# Mutating a minibinder against the ribonuclease VapC

VapC is a bacterial ribonuclease, the toxin of a toxin-antitoxin pair. The site addressed here spans several of its helices, neighbouring strands and the loops between them. The binder is a 69-residue miniprotein with an opening loop and three helices.

Target sequence: MKYMDASALVPLIVAEPGSRLAQAWLLEDDHVVTWAWTRTEITSAIERRAREGALTRRQRRTVLDRLRSFAAGWDEVIDVLSVRARANAVLARHPLRAADAGQLGAALLVNEQLSDPLVFLCLDQRLSDAAEREGLGVADTGD

Starting binder: MLEDILDKKDLSLFDLILRELAPYIDSSEKFEEYIEENYNVDPDDSELVKSYIDFYIQLVKKKKKKKKK

Here is the predicted structure of the unmutated complex.
């Protein structure tokens, strides 16, 4: 089981520079947990690309259908009020955007139910550093 | 307590991705068109196209191992 942030899931749905890393993470273990709001963040990224002309109407429809299909294969945190409480706490400790704090809060909520640290996967180094400081596992960048 | 905070899914993410890719894998032309149309990449990027073929092959291998348990 691993937590994947929106930035780690987008490259599986829309090809971009992070696609190889996201593919490698998925190949290790396809038991993915994320937050229910993650689908909205991915939808926002898709709709923005469509508005900017990076996706045709047909491409937008296909990519949104792929999101719906792939979301049927990952577990979602749904306890919004518990996520909010943890998101607010991490914002006091780390310089994060609200969306990133929500992702981290969701992962921390799941981690409280586990014996070993939950691995938190994202493409943003600042968020990854915050996750590690909160006691989550993070990916080895090989650096 | 995870069942209280998670909406758990019945379907394997490997199976869903394989289902997405399977109709196109038998034709390199259709697969390149699929990659270009659905992943917003330059079809002339042979390294990215190759990475998706390798990804599909690895997914098939993982699926076979899961069936054997």
């Amino acid at each position: 089981m691993k937590y994947m942030d929106a930035s780690a899931l987008v490259p599986l749905i829309v090809a971009e520079p992070g696609s190889r890393l996201a593919q490698a993470w998925l190949l290790e273990d396809d038991h993915v947990v994320t937050w229910a709001w993650t689908r909205t963040e991915i939808t926002s990224a898709i709709e923005r690309r469509a508005r900017e002309g990076a996706l045709t109407r047909r491409q937008r429809r296909t990519v949104l259908d792929r999101l719906r299909s792939f979301a049927a294969g990952w577990d979602e945190v749904i306890d919004v009020l518990s996520v909010r409480a943890r998101a607010n706490a991490v914002l006091a400790r780390h310089p994060l955007r609200a969306a990133d704090a929500g992702q981290l809060g969701a992962a921390l909520l799941v981690n409280e139910q586990l014996s070993d640290p939950l691995v938190f996967l994202c493409l943003d180094q600042r968020l990854s550093d915050a996750a590690e400081r909160e006691g989550l596992g993070v990916a080895d960048t090989g650096d | 307590m995870l069942e209280d905070i998670l909406d758990k899914k019945d379907l394997s993410l490997f199976d869903l991705i394989l289902r997405e890719l399977a109709p196109y894998i038998d034709s390199s032309e259709k697969f390149e068109e699929y990659i270009e149309e659905n992943y917003n990449v330059d079809p002339d990027d042979s390294e990215l196209v190759k990475s998706y073929i390798d990804f599909y092959i690895q997914l098939v291998k993982k699926k076979k191992k899961k069936k054997k348990k």

All structures and outcomes here are computed, so any change in binding is predicted rather than measured. Each step mutates the best design so far and is compared with it.

## Step 1: methionine 1 to serine, aspartate 4 to lysine, leucine 48 to glutamine

Together, these mutations come out ahead of the starting design in the prediction and are carried forward. At the binder's tip, Met1 only grazes the target's Gln113, whereas Ser1 hydrogen-bonds to it through the backbone. In the third helix, Gln48 rests against the target's Ala15, where leucine had no lasting contact. Position 4 makes no stable contact either way. The new contacts may help, but no single mutation can be credited.

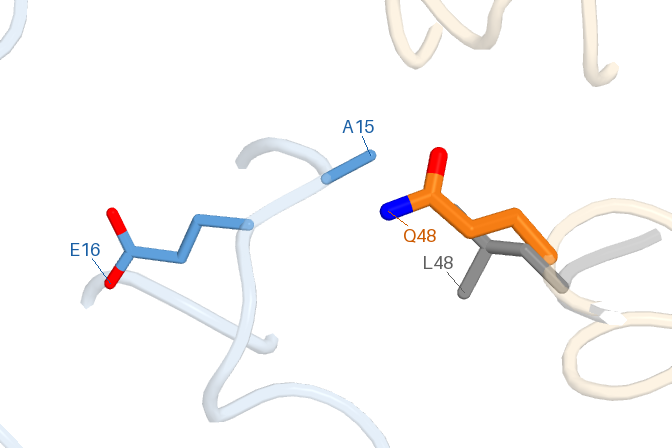
Leucine 48 to glutamine beside the target's Ala15 and Glu16, with the old side chain in gray, the new one in orange and target residues in blue. Dashes in these pictures mark polar contacts in a single prediction; the description keeps to bonds found in a majority of the models.

## Step 2: leucine 13 to lysine

This mutation scores far below the best design so far and is dropped. Leu13, in the binder's first helix, lies against the target's Leu26, Phe70 and Gly73. With lysine, the binder has no reliable modelled position, probably because a charge is costly to bury in this nonpolar patch.

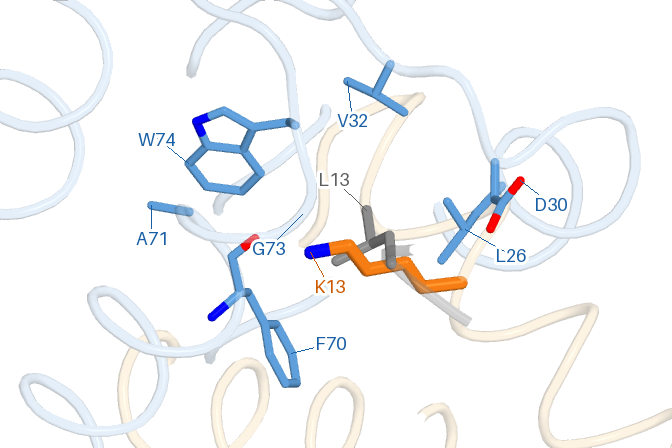
Leucine 13 to lysine, laid onto the earlier pose near the target's Leu26, Phe70 and Gly73.

## Step 3: phenylalanine 55 to histidine, glutamine 58 to methionine

The pair is predicted to weaken binding greatly and is not kept. In the binder's third helix, Phe55 covers the target's Gln23, Leu26 and Leu27, and Gln58 also touches that Leu27. The variant cannot be placed with confidence. A smaller, more polar ring may suit the leucines poorly, though either mutation could be responsible.

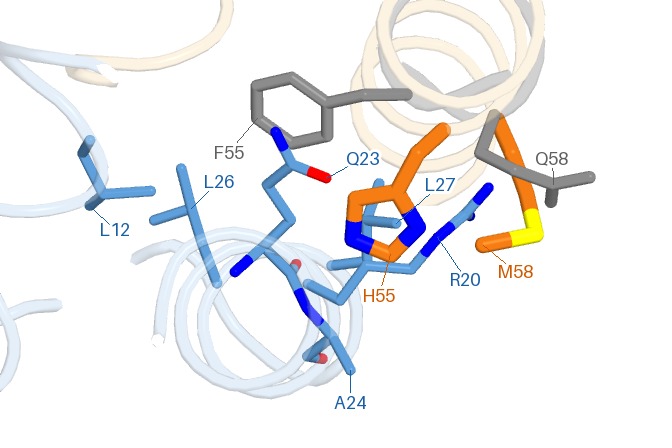
Phenylalanine 55 to histidine and glutamine 58 to methionine, overlaid on the earlier pose by the target's Gln23, Leu26 and Leu27.

## Step 4: lysine 9 to tryptophan, glutamine 58 to valine

This variant falls far behind in the prediction and is set aside. Lys9, in the binder's opening loop, runs along the target's Ala72 to Trp74, hydrogen-bonds with Trp74 and Asp75, and forms a salt bridge with Glu76. Tryptophan is bulky and cannot pair charges, while valine shortens the side chain facing the target's Leu27. No dependable complex emerges to separate these effects.

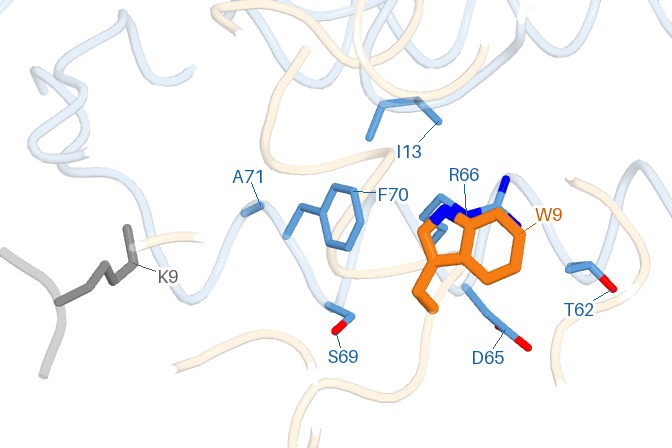
Lysine 9 to tryptophan, superimposed on the earlier pose with the target's Arg66, Ser69 and Phe70.

## Step 5: serine 12 to tyrosine, leucine 16 to glutamine

The result scores far below the best design so far and is discarded. The binder's Ser12, just before the first helix, brushes the target's Asp30, and Leu16, within that helix, meets the target's Ala72. The variant's placement is uncertain. Tyrosine may crowd the loop, or glutamine may be too polar for the leucine's place.

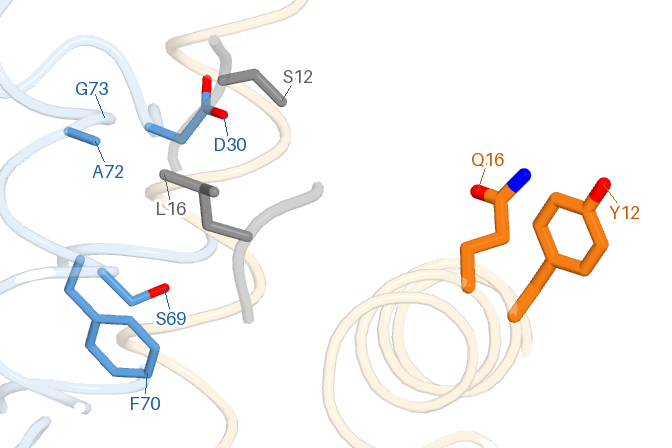
Leucine 16 to glutamine and serine 12 to tyrosine, laid onto the earlier pose near the target's Asp30, Phe70 and Ala72.

## Step 6: phenylalanine 14 to tyrosine, leucine 16 to asparagine, asparagine 38 to aspartate

Predicted binding weakens sharply, and the trio is not kept. The binder's Phe14 sits against the target's Leu26, Leu27 and Asp30, its Leu16 against Ala72, and its Asn38, in the second helix, against Thr62. No convincing arrangement is found for the variant. Adding polarity at two nonpolar positions of the first helix is a plausible cause, but neither is tested alone.

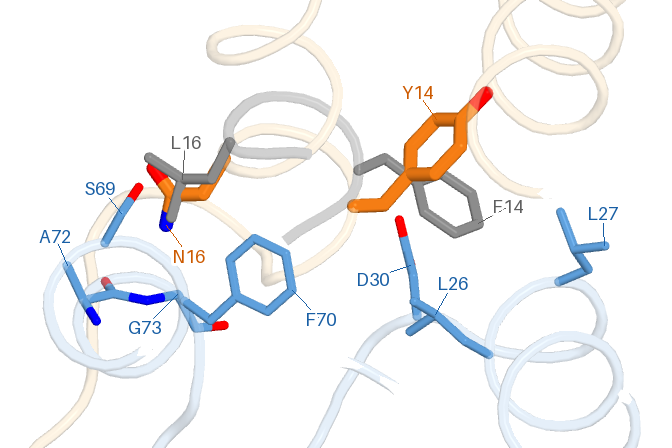
Phenylalanine 14 to tyrosine and leucine 16 to asparagine, with the target's Leu26, Leu27, Asp30 and Ala72.

## Step 7: leucine 2 to alanine, aspartate 7 to glutamate, phenylalanine 55 to lysine

These mutations come out far behind in the prediction and are dropped. In the opening loop, the binder's Leu2 touches the target's Val110 and Gln113, and Asp7 pairs backbones with the target's Glu76 despite their like charges. Alanine removes nonpolar surface, glutamate keeps the repulsion, and lysine brings charge to the leucines that Phe55 covered. With no trustworthy model of the complex, each remains a suspect.

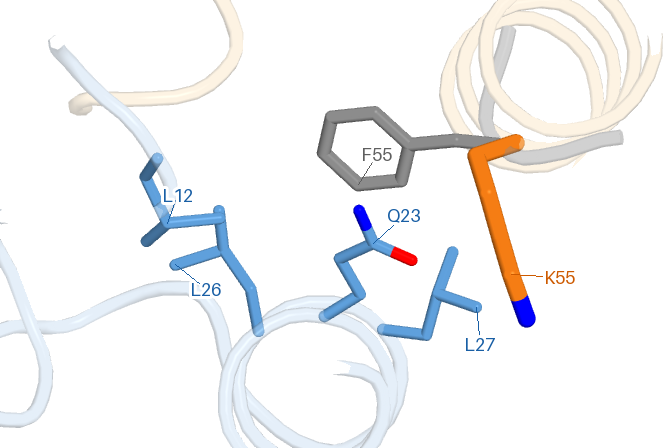
Phenylalanine 55 to lysine, facing the target's Gln23, Leu26 and Leu27.

## Step 8: asparagine 38 to aspartate, valine 49 to isoleucine

This pair scores above the best design so far and takes its place. The binder's Asp38 keeps asparagine's contact with the target's Thr62 and its backbone hydrogen bond to Arg66, and adds a salt bridge with Arg58. Position 49, in the third helix, has no lasting target contact before or after. The charge pair is the likelier explanation, although isoleucine could help within the binder. Asp38 was also present in step 6, which suggests that the first-helix mutations caused that loss.

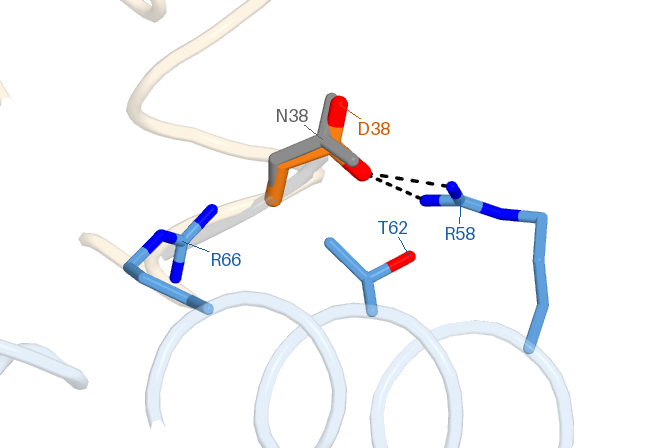
Asparagine 38 to aspartate among the target's Arg58, Thr62 and Arg66.

## Step 9: leucine 6 to glycine

Glycine is predicted to weaken binding greatly and is not kept. The binder's Leu6 rests on Val77 in a target strand, whereas Gly6 only skims Asp75 and Glu76. The backbone hydrogen bond between the binder's Ile5 and the target's Ile78 also disappears, as do the tip's contacts with Gln113. The leucine probably anchors the opening loop, which flexible glycine loosens.

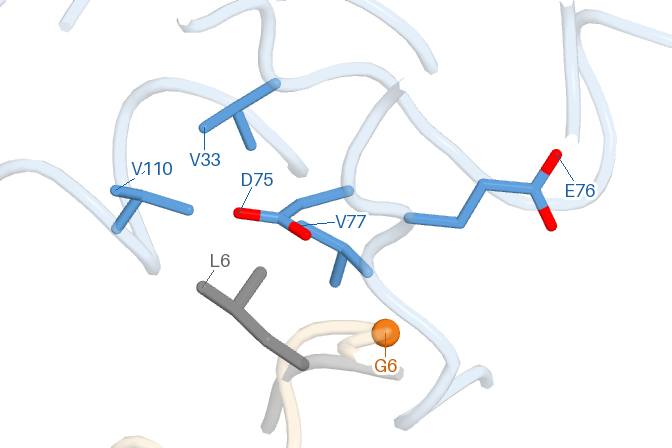
Leucine 6 to glycine beside the target's Asp75, Glu76 and Val77.

## Step 10: leucine 6 to glycine, phenylalanine 14 to tyrosine, leucine 16 to glutamine

The combination lands far behind in the prediction and is discarded. It alters the binder residues that meet the target's Val77, its Leu26 and Leu27, and its Phe70 and Ala72. Glycine alone already costs a great deal but still allows a modelled complex. Here the placement becomes unreliable, hinting that the polar replacements do further harm.

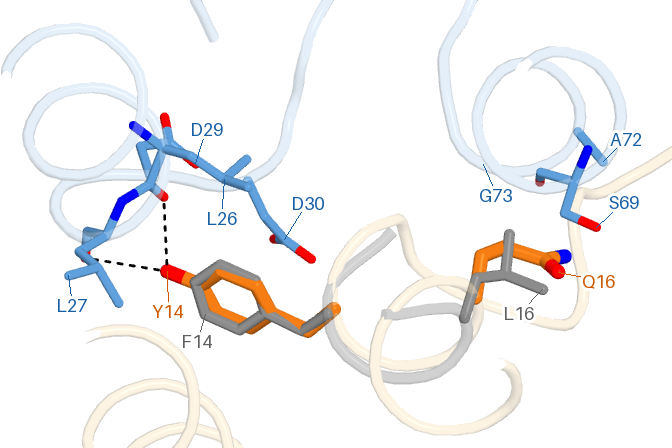
Phenylalanine 14 to tyrosine and leucine 16 to glutamine near the target's Leu26, Leu27, Asp30 and Ala72.

## Step 11: isoleucine 17 to threonine, glutamate 37 to aspartate

The variant scores below the best design so far and is dropped. In the first helix, the binder's Ile17 leans on the target's Phe70, which threonine hardly reaches. In the second, Glu37 forms a salt bridge with the target's Arg58, while the shorter aspartate offers only backbone hydrogen bonds to Arg58 and Gln59. Lost reach at either position could explain the decline.

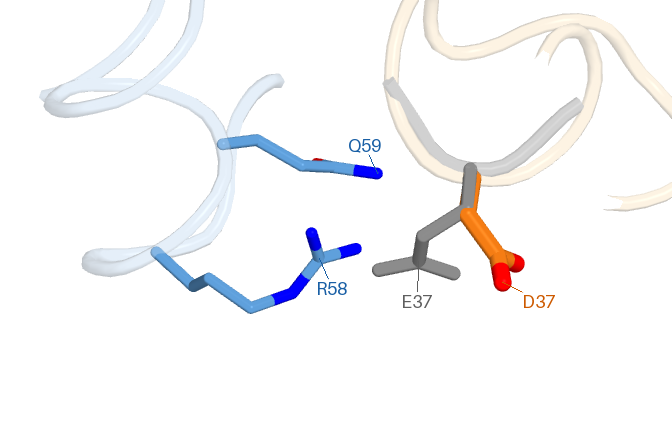
Glutamate 37 to aspartate next to the target's Arg58 and Gln59.

## Step 12: asparagine 40 to valine

Valine is predicted to strengthen binding and is carried forward. In the loop after the binder's second helix, Asn40 touches the target's Leu55 and hydrogen-bonds to the backbone of Ala54. Val40 gives up that bond but nestles against the target's Val14, Leu55 and Gln59. The broader nonpolar contact appears to be worth more than the hydrogen bond.

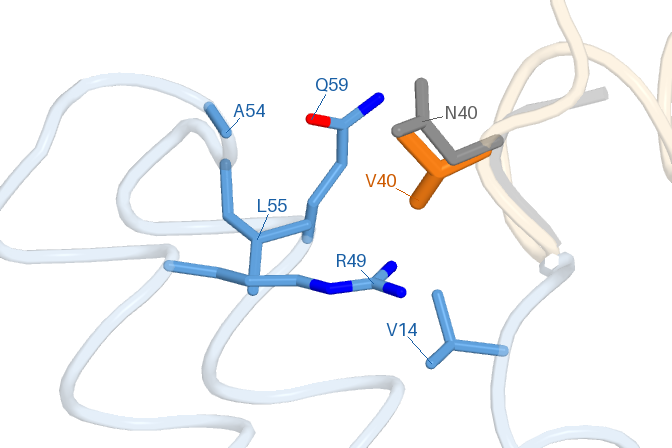
Asparagine 40 to valine with the target's Val14, Ala54, Leu55 and Gln59.

## Step 13: tyrosine 39 to isoleucine

This mutation comes out far behind in the prediction and is not kept. Tyr39, ending the binder's second helix, touches the target's Ile13 and Arg66, hydrogen-bonds to Arg66 and pairs backbones with Ala15. Isoleucine retains only the contact with Arg66, and the binder's Glu37 loses its salt bridge. The long ring and its hydroxyl seem to span this part of the site as a short branched side chain cannot.

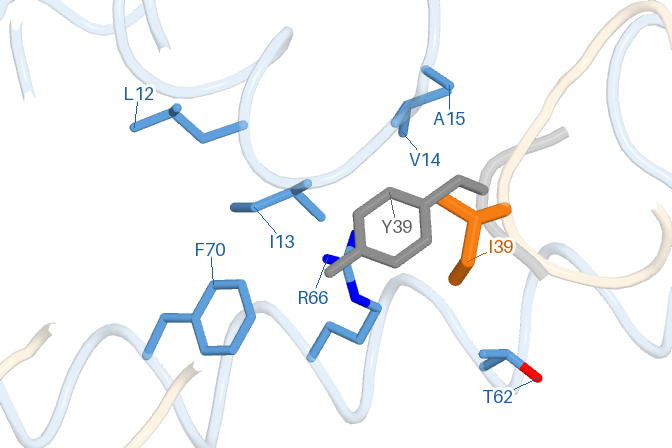
Tyrosine 39 to isoleucine among the target's Ile13, Ala15 and Arg66.

## Step 14: aspartate 54 to asparagine

The amide scores far below the best design so far and is set aside. Asp54, in the binder's third helix, forms a salt bridge with the target's Arg20, while asparagine makes no lasting contact. Their shapes are similar, so the lost charge is the likely cause. The binder's Glu47 pairs with Arg20 instead, apparently without compensating.

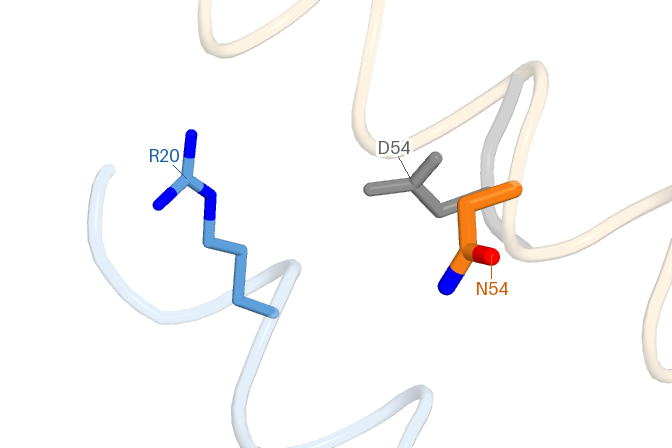
Aspartate 54 to asparagine opposite the target's Arg20.

## Step 15: lysine 9 to arginine

Predicted binding is about unchanged, so lysine stays. The binder's Arg9 keeps the contacts with the target's Gly73, Trp74 and Asp75, but trades the salt bridge with Glu76 for one with Asp30 and also touches His31. With an acidic partner available in either direction, both long positive side chains seem to serve.

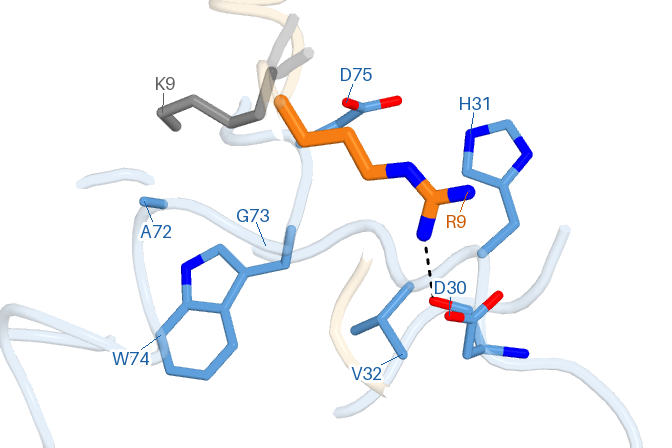
Lysine 9 to arginine with the target's Asp30, His31, Trp74 and Asp75.

## Step 16: tyrosine 39 to isoleucine, tyrosine 52 to phenylalanine

Binding is predicted to weaken greatly, and the pair is dropped. The binder's Ile39 again keeps only its contact with the target's Arg66. In the third helix, Phe52 touches the target's Ala15, as tyrosine did, and adds Ser19. Isoleucine alone produces a large loss, so the step shows only that phenylalanine does not rescue it.

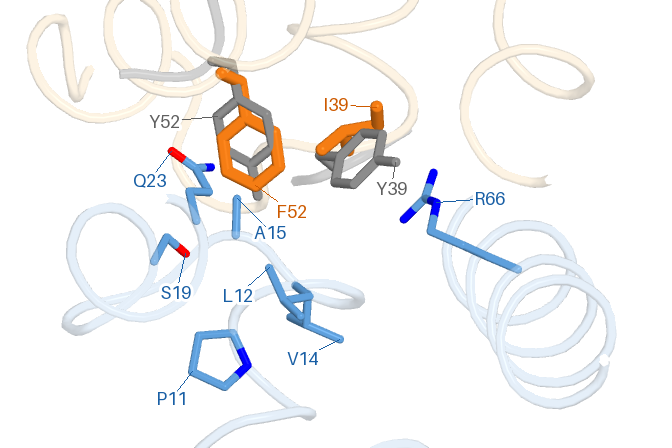
Tyrosine 39 to isoleucine and tyrosine 52 to phenylalanine near the target's Ala15, Ser19 and Arg66.

## Step 17: isoleucine 17 to tryptophan, glutamine 58 to isoleucine

The variant scores far below the best design so far and is not kept. The binder's Trp17 extends beyond the target's Phe70 to Leu12 and Leu26, while Ile58 touches the target's Leu27 as glutamine did. These contacts do not explain the loss. The large ring may shift the binder, since its Leu2 leaves the target's Val110 and its Lys66 parts from Asp30, but neither mutation is isolated.

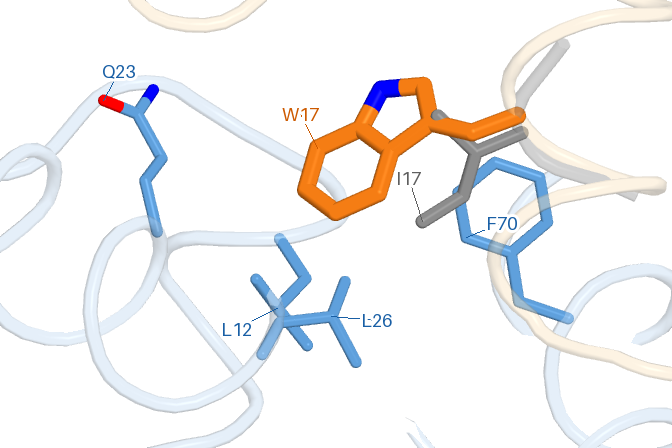
Isoleucine 17 to tryptophan among the target's Leu12, Leu26 and Phe70.

## The resulting design

The best design overall comes from step 12 and carries Ser1, Lys4, Asp38, Val40, Gln48 and Ile49. It comes out far ahead of the starting binder in the prediction, with a confidently modelled interface.

Final binder: SLEKILDKKDLSLFDLILRELAPYIDSSEKFEEYIEEDYVVDPDDSEQIKSYIDFYIQLVKKKKKKKKK

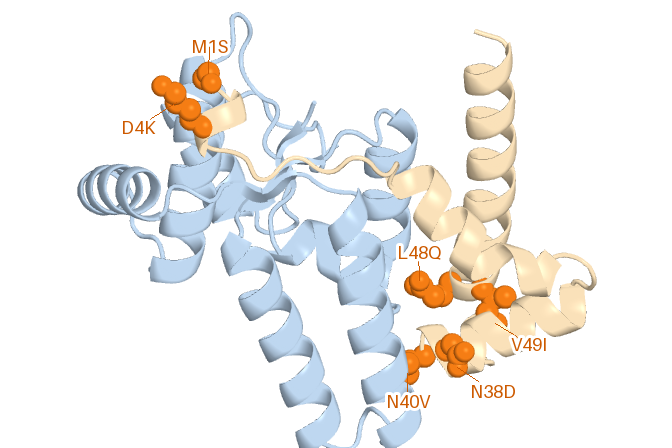
The final complex, with the target in pale blue, the binder in pale orange and the side chains that differ from the start as orange spheres.

## What VapC wants from a binder

The predictions favor nonpolar cover for the target's Leu26, Leu27, Phe70 and Ala72, supplied by the binder's Leu13, Phe14, Leu16, Ile17 and Phe55. The evidence is direct for Leu13 and comes from combined mutations for the others. They also favor leucine at binder position 6, anchoring the loop along the target's strand, tyrosine at 39 reaching Ile13 and Arg66, and valine at 40 against Val14 and Leu55.

Around these contacts, the predictions favor complementary charges: the binder's Asp54 opposite the target's Arg20, probably Glu37 and Asp38 opposite Arg58, and lysine or arginine at binder position 9 near the target's Glu76 or Asp30. They argue against charge or added polarity on the nonpolar patch, glycine at position 6, isoleucine at 39 and a neutral amide at 54. Extra bulk is no guarantee either, since the variant with tryptophan at 17 touches more of the patch yet scores far lower.